A minibinder against ribosome hibernation promoting factor

The starting design was an 85-residue helical minibinder that laid its first and third helices against the strands and an adjoining loop of its target, ribosome hibernation promoting factor from Verrucomicrobiaceae. All the complexes described here were modelled, and the binding outcomes are predictions drawn from them, with nothing measured.

Target sequence: MQLHLSPRNLKLTAAIHQYAAEKVLHLEDLAEEIMAAHVVLINDEAARAQKKFTVKAHLAVPGPDIHAQESGEDLYAALDKVTAKLARQLRKRHTALIDKKRQKKQRLKEAAKKRGA

Starting binder sequence: SAEAELMRLQNAATDSAIYFPEGSPDLDGLRALERKVERIIADLKRLLRENRGDPEIQALGQNALDFAEMHLKMVRARIRRLEAQ

Folding the sequences together gives this model.
Amino acid sequence: MQLHLSPRNLKLTAAIHQYAAEKVLHLEDLAEEIMAAHVVLINDEAARAQKKFTVKAHLAVPGPDIHAQESGEDLYAALDKVTAKLARQLRKRHTALIDKKRQKKQRLKEAAKKRGA
Amino acid sequence: SAEAELMRLQNAATDSAIYFPEGSPDLDGLRALERKVERIIADLKRLLRENRGDPEIQALGQNALDFAEMHLKMVRARIRRLEAQ
């Protein structure tokens, strides 16, 4: 998985980089393949304190991309919320893919029986 | 200062990806975006060359450069798709 962190109006310290990378790497446990992750970290000094930090994330996965966004006064908490949203979407997509594969396999077995029987 | 220039270039690279017009920009908009990202990359490369002795500038500048180069490839791929239509 390729990970790109794009800070805006904040310094991407080693601590922030390490925390974000670890949170995003754990998402790989939930998906067969995540090709890339792009995480934007925004310090919006014009916003209210409750929305000082915004985190936007996009995951390149098989099928349509997955994205999430959260704001908060704590950058790490906003990161946690974004990764929780992404995890929820990955689990839902994984279940749907497994169900489709099982349904297709069943149809192929039934079609082969009609043709070969 | 080098730190201020890094912050400006970092922000410009991030903004070029965030403030992309919703939907599909036309070919002229994509070509303008391509030129903007190319200028950001050139400036980042210059910043890195002029500050080889500053480990923080190297690490942060390289992160911004890696993102900007990936973004440029995506913009160019989009331009090629529109030109093939």

The binder's first helix followed the target's first strand into the loop. Its Gln10 hydrogen bonded to the backbone of target Pro7 and Leu10, its Asn11 to that of Asn9, and its Thr14 to that of Pro7. Binder Asp15 formed a salt bridge with target Arg8. Flanking this polar stretch, binder Met7 rested on target Asn9 and Leu10, and binder Ile18 on target Val40 and Ile42.

On the third helix, Glu56 paired with target Lys11, Leu60 lay against target Lys11 and Leu12, and Asn63 hydrogen bonded to the backbone of target Leu5. Binder Phe67 and Met70 met target His38 and His4, respectively. Each trial changed the best binder so far, which I call the reference.

Trial 1 changed lysine 73 to arginine, and predicted affinity stayed about level with the reference. Neither side chain made a lasting contact with the target from this third-helix position, so exchanging one positive group for another had little to act on. The lysine was kept.

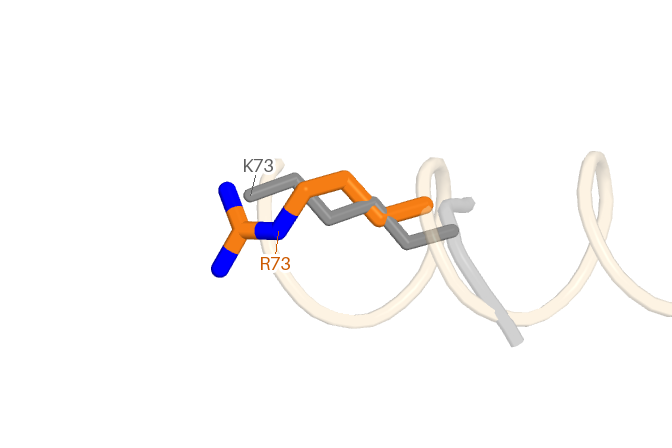
Lysine 73 to arginine, with the old side chain gray and the new one orange; target residues, blue in the close-ups, are too distant to appear here. The close-ups each come from a single predicted structure, whose polar contacts are dashed; the text goes by what most predictions agree on, which may be fewer bonds.

Carrying methionine 74 to tyrosine in trial 2, the binder was essentially unchanged in computed binding. The methionine had no steady partner on the target, and the larger ring found none either. The starting design remained the reference.

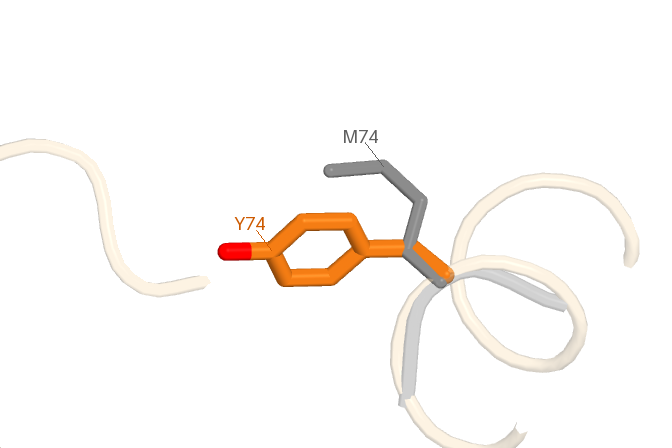
Methionine 74 to tyrosine, with no target residue near enough to draw.

Trial 3 combined glutamate 56 to tryptophan with phenylalanine 67 to glutamate, which sharply reduced predicted affinity. The variant could not be placed reliably on the target. It gave up the charge that paired with target Lys11 and the ring that lay on target His38; either loss might have mattered, and both changes were dropped.

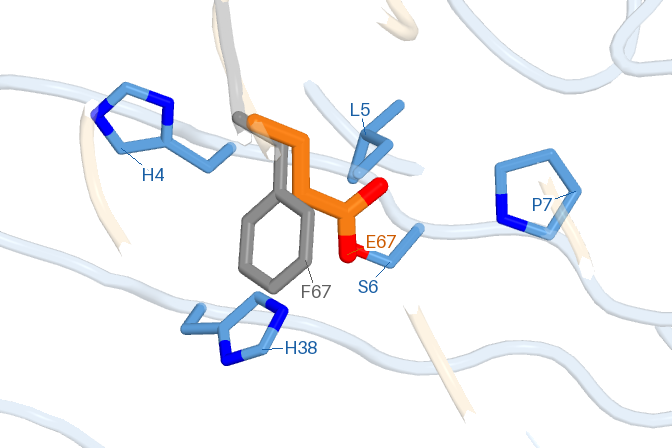
Phenylalanine 67 to glutamate, overlaid on the earlier pose beside target His4, Leu5, Ser6, Pro7 and His38.

With aspartate 15 to leucine in trial 4, the modelled hold on the target loosened greatly. The aspartate had lain against target Arg8 and paired with its charge, whereas leucine only grazed it. The binder shifted, gaining backbone hydrogen bonds to target Lys56 but losing those from its Gln10 to the target backbone. I infer that the salt bridge helped set the position of the first helix. The aspartate stayed.

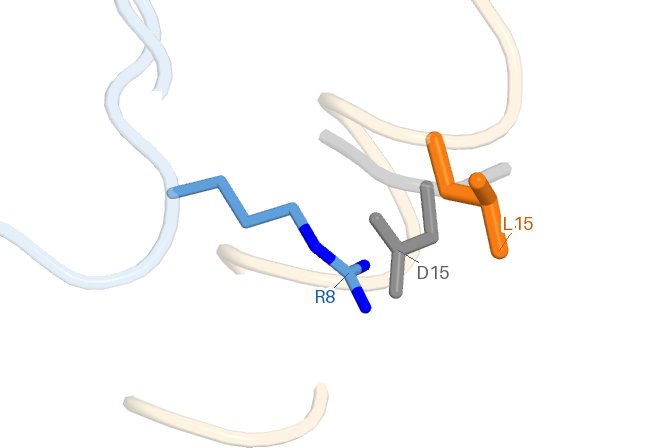
Aspartate 15 to leucine beside target Arg8.

Trial 5, isoleucine 18 to alanine, came out as neutral for predicted affinity. The short side chain no longer reached target Val40 and Ile42, so that hydrophobic contact apparently contributed little in this design. The change was not carried forward.

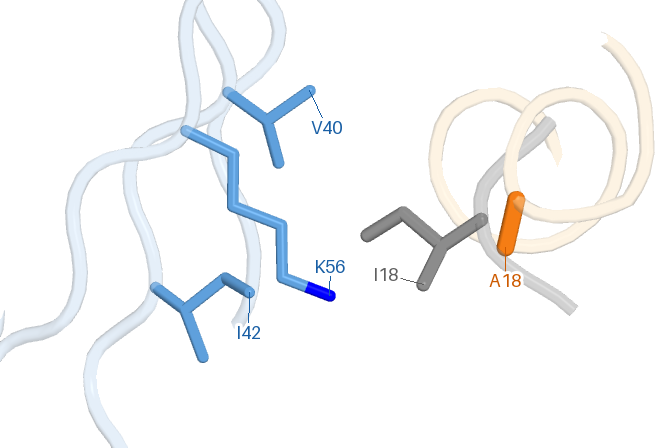
Isoleucine 18 to alanine, with target Val40, Ile42 and Lys56.

Trial 6 changed alanine 17 to leucine and glutamate 56 to arginine, and predicted affinity sank far below the reference. Leucine added bulk where alanine had made no steady contact, and arginine put a positive charge in place of target Lys11's acidic partner. With no dependable pose for the variant, the blame could not be divided. Neither change was kept.

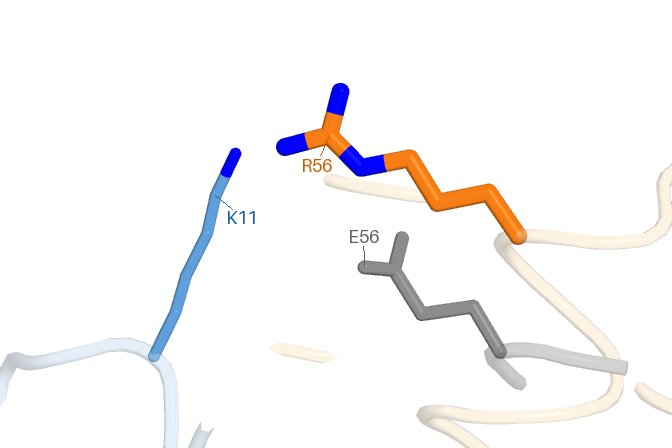
Glutamate 56 to arginine beside target Lys11.

Carrying aspartate 15 to glutamate and leucine 60 to methionine in trial 7, the binder was impaired in computed binding. Glutamate preserved the salt bridge to target Arg8, while methionine touched target Lys11 but let go of Leu12. Contacts elsewhere rearranged: binder Thr14 reached target Val40, but binder Gln10 lost its hydrogen bonds and Met7 left target Asn9. Keeping the charge and the hydrophobic character was evidently not enough, and the pair was set aside.

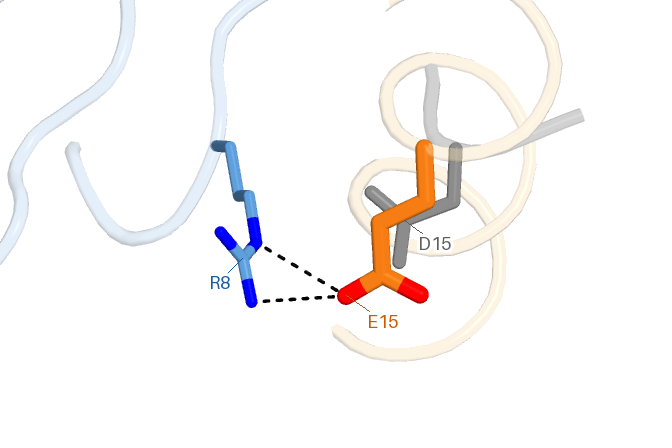
Aspartate 15 to glutamate beside target Arg8.

In trial 8, asparagine 11 to tyrosine with phenylalanine 67 to threonine greatly reduced predicted affinity. The asparagine had fitted against target Arg8 while bonding to the backbone of Asn9, and the phenylalanine had covered target His38. No convincing complex emerged. Crowding at the first site or lost packing at the second could explain that, and the reference stood.

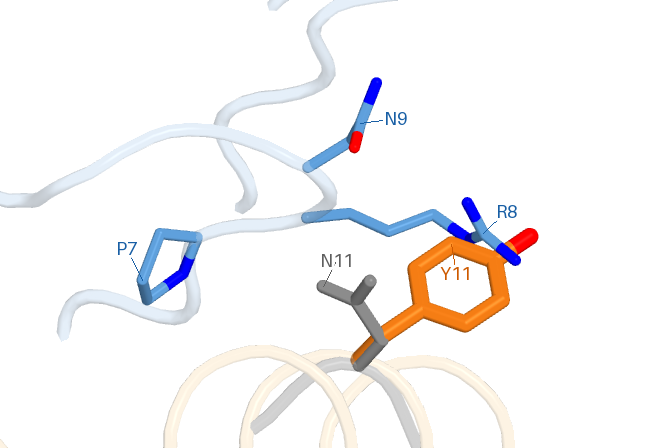
Asparagine 11 to tyrosine, overlaid on the earlier pose with target Pro7, Arg8 and Asn9.

With leucine 60 to glycine in trial 9, the modelled hold loosened. Contact with target Lys11 and Leu12 disappeared, and the first helix rearranged its contacts as in trial 7. Glycine both removes the side chain and tends to destabilize a helix, so the cost need not have come from hydrophobic packing alone. The leucine was retained.

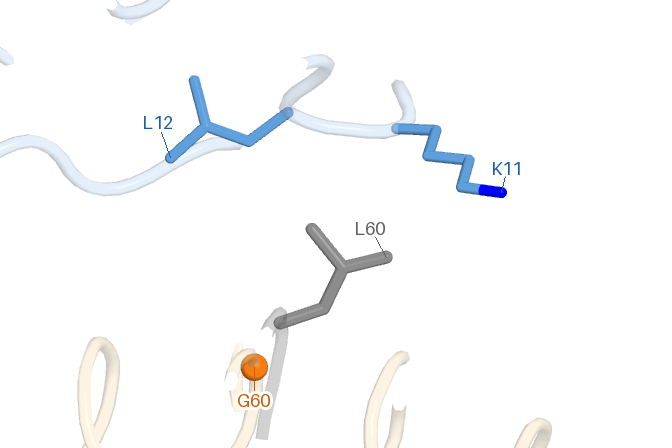
Leucine 60 to glycine, with target Lys11 and Leu12.

Trial 10, proline 21 to valine, was predicted to enhance affinity. The proline had made no steady contact, and valine only brushed target His58, but neighbouring binder Glu22 gained a salt bridge to target Lys56. Binder Glu56, meanwhile, stopped packing against target Lys11. Removing proline's backbone constraint may have let the end of the first helix present its glutamate better. This variant became the reference.

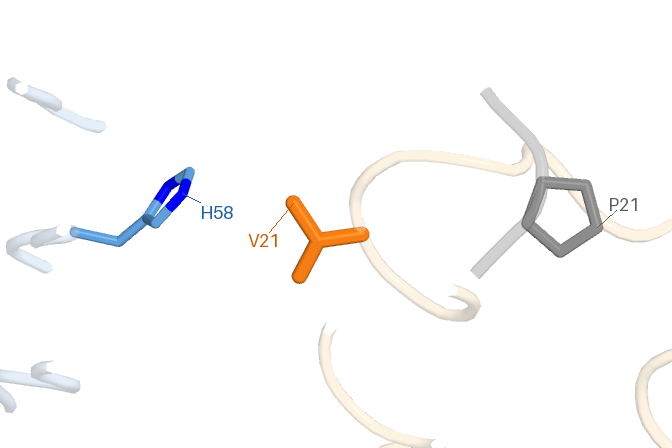
Proline 21 to valine near target His58, with the old binder overlaid on the new pose.

Trial 11 changed asparagine 11 to glutamine and glutamate 22 to tyrosine, and expected affinity fell far below the new reference. One change lengthened the side chain that bonded to the backbone of target Asn9; the other removed the charge that paired with target Lys56. Either could account for the lack of a reliable pose, and both were discarded.

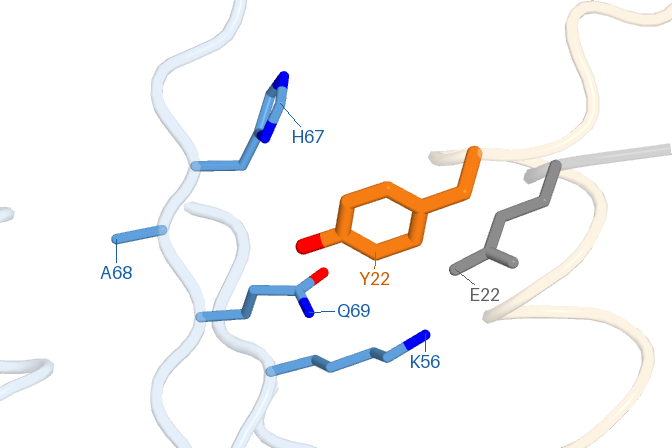
Glutamate 22 to tyrosine, with target Lys56, His67, Ala68 and Gln69.

Carrying asparagine 11 to threonine and threonine 14 to tryptophan in trial 12, the binder was severely impaired in computed binding. In the reference, Thr14 hydrogen bonded to target Ser6 and the Pro7 backbone while nestling against target Arg8 and Val40. Tryptophan would probably struggle to fit there, but the backbone-binding asparagine was replaced too, and the variant's placement was too uncertain to tell the effects apart. Neither change survived.

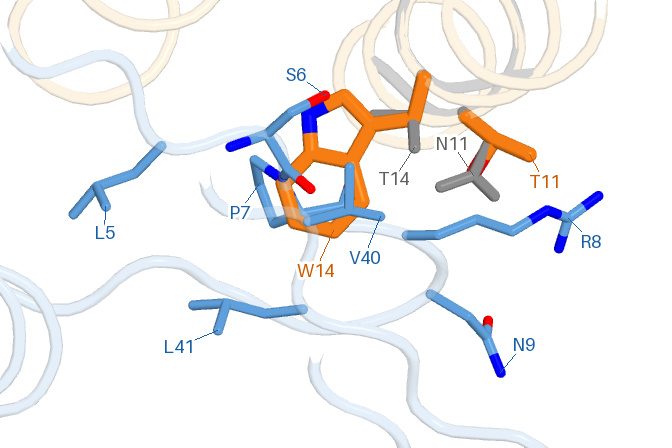
Threonine 14 to tryptophan and asparagine 11 to threonine, overlaid on the earlier pose with target Leu5 through Asn9, Val40 and Leu41.

In trial 13, glutamine 10 to aspartate alone sharply reduced predicted affinity. The glutamine had reached the backbone of target Pro7 and Leu10, and the variant found no trustworthy pose. Aspartate is shorter, cannot ordinarily donate a hydrogen bond, and may have brought an unwelcome charge near backbone carbonyls. The glutamine stayed.

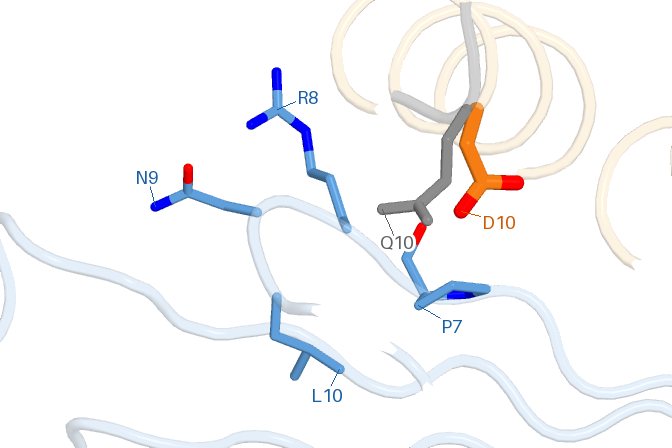
Glutamine 10 to aspartate, overlaid on the earlier pose with target Pro7, Arg8, Asn9 and Leu10.

With methionine 7 to alanine and leucine 60 to isoleucine in trial 14, the modelled hold weakened. The original side chains had between them covered the target loop from Asn9 to Leu12, and neither replacement stayed in touch with it. Binder Gln10 also lost its hydrogen bonds. New contacts elsewhere, including binder Phe20 on target His58, apparently did not compensate, and the pair was dropped.

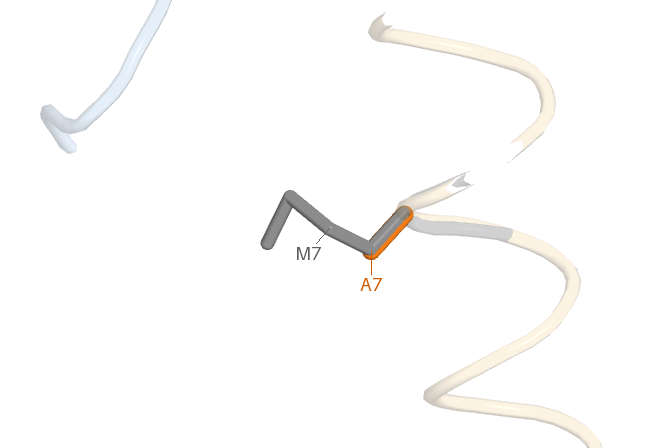
Methionine 7 to alanine, with the old binder overlaid on the new pose and no target residue near enough to draw.

Trial 15 repeated methionine 74 to tyrosine, now alongside Val21, and the prediction was again neutral. This time the ring skimmed target Ala36, where methionine had held no steady contact, but so light a touch seemed to add nothing. The reference was unchanged.

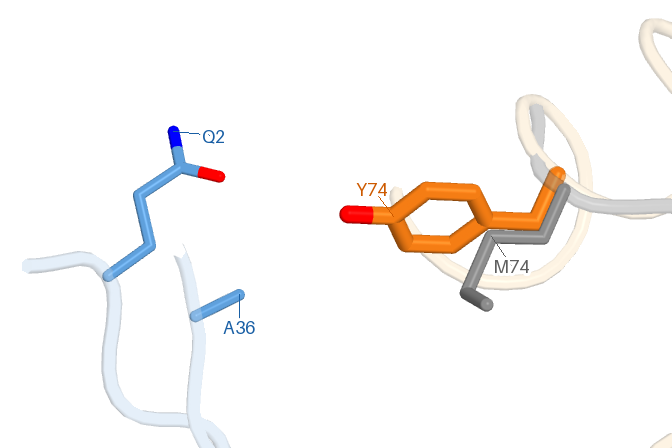
Methionine 74 to tyrosine, with target Gln2 and Ala36.

Trial 16 changed alanine 13 to valine and alanine 17 to tyrosine, and predicted affinity rose far above the reference. Neither alanine had engaged the target. Valine just reached target Ser6, while tyrosine settled on target His38 and Val40, a patch of sheet well suited to a broad aromatic ring. The tyrosine made the fuller contact, though neither change was tested alone. The gain came even as binder Met7 left target Leu10 and binder Gln10 lost its bonds to the target backbone, so those bonds were not indispensable here. Both changes entered the reference.

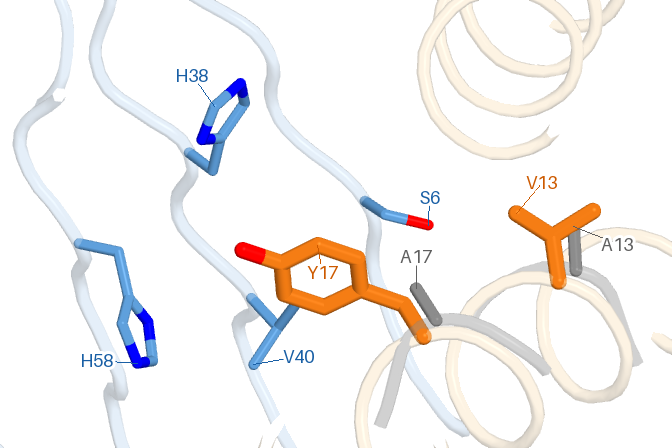
Alanine 17 to tyrosine and alanine 13 to valine, with target Ser6, His38, Val40 and His58.

Carrying glutamate 22 to aspartate and glutamate 56 to lysine in trial 17, the binder was about unchanged in computed binding. The shorter acid still paired with target Lys56, while the new lysine replaced a salt bridge with a like charge near target Lys11. That suggests the bridge to Lys11 mattered little in this design, and cautions against blaming trial 6 on charge reversal alone. Both glutamates were kept.

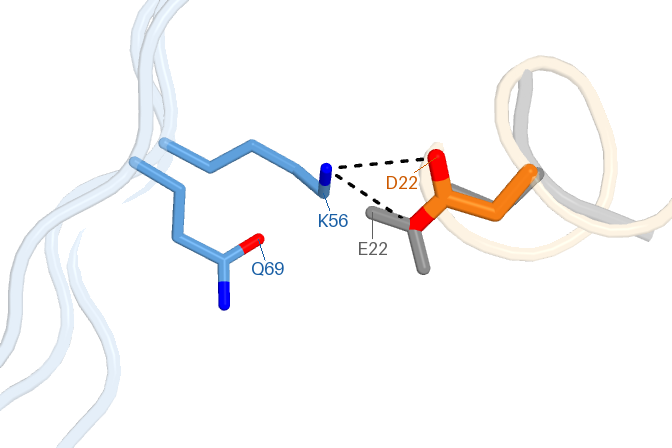
Glutamate 22 to aspartate, with target Lys56 and Gln69.

In trial 18, leucine 60 to lysine was neutral for predicted affinity. Packing against target Leu12 gave way to a positive charge near target Lys11, and the contacts do not explain why this cost so little. The leucine remained.

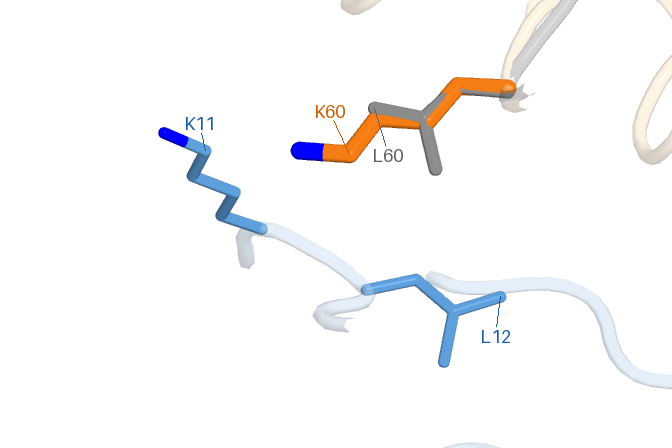
Leucine 60 to lysine, with target Lys11 and Leu12.

With aspartate 15 to glutamine and glutamate 22 to glutamine in trial 19, the modelled hold loosened drastically. Neutral amides replaced the acids that had paired with target Arg8 and Lys56, and no reliable pose remained. This fitted a need for negative charge along the first helix, though it did not isolate either site. The changes were rejected.

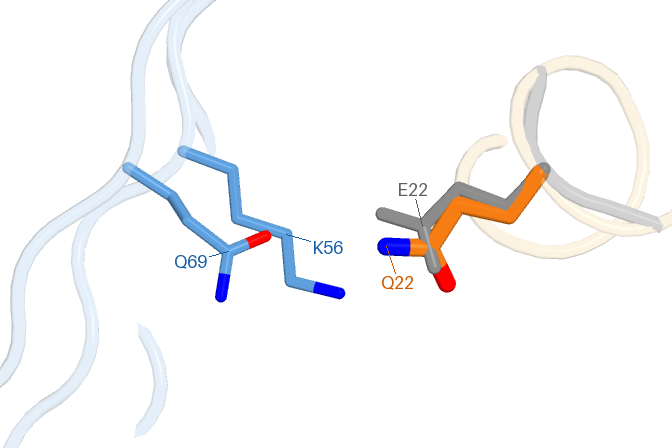
Glutamate 22 to glutamine, overlaid on the earlier pose with target Lys56 and Gln69.

The best design overall was the one from trial 16, carrying alanine 13 to valine, alanine 17 to tyrosine and proline 21 to valine. Its predicted binding was far better than that of the start, and its interface was modelled with confidence.

Final binder sequence: SAEAELMRLQNAVTDSYIYFVEGSPDLDGLRALERKVERIIADLKRLLRENRGDPEIQALGQNALDFAEMHLKMVRARIRRLEAQ

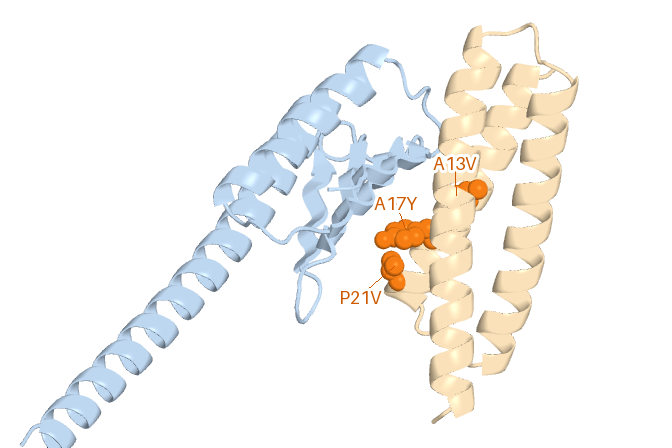
The final complex, with the target pale blue, the binder pale orange and the side chains that differ from the start as orange spheres.

Against this target, the predictions favored a first helix with polar side chains facing the target's Ser6 to Asn9 stretch: Gln10, Asn11 and Thr14, with Asp15 pairing with target Arg8. Single changes supported the importance of binder positions 10 and 15, while the evidence for 11 and 14 came only from paired changes. They also favored Val13 together with an aromatic Tyr17 over target His38 and Val40, valine over proline at 21, and an acid of either length at 22 facing target Lys56.

On the third helix, the favored design kept Asn63 on the backbone of target Leu5, the Phe67 ring on target His4 to Ser6, and Met70 and Met74 against target His38. Binder positions 18, 73 and 74 tolerated the changes tried, and 56 and 60 each accepted lysine in the best design. The predictions argued against aspartate at 10, an uncharged residue at 15 and glycine at 60, and, less directly, against replacing Asn11, putting bulk at 14, or giving up the acid at 22 or the ring at 67.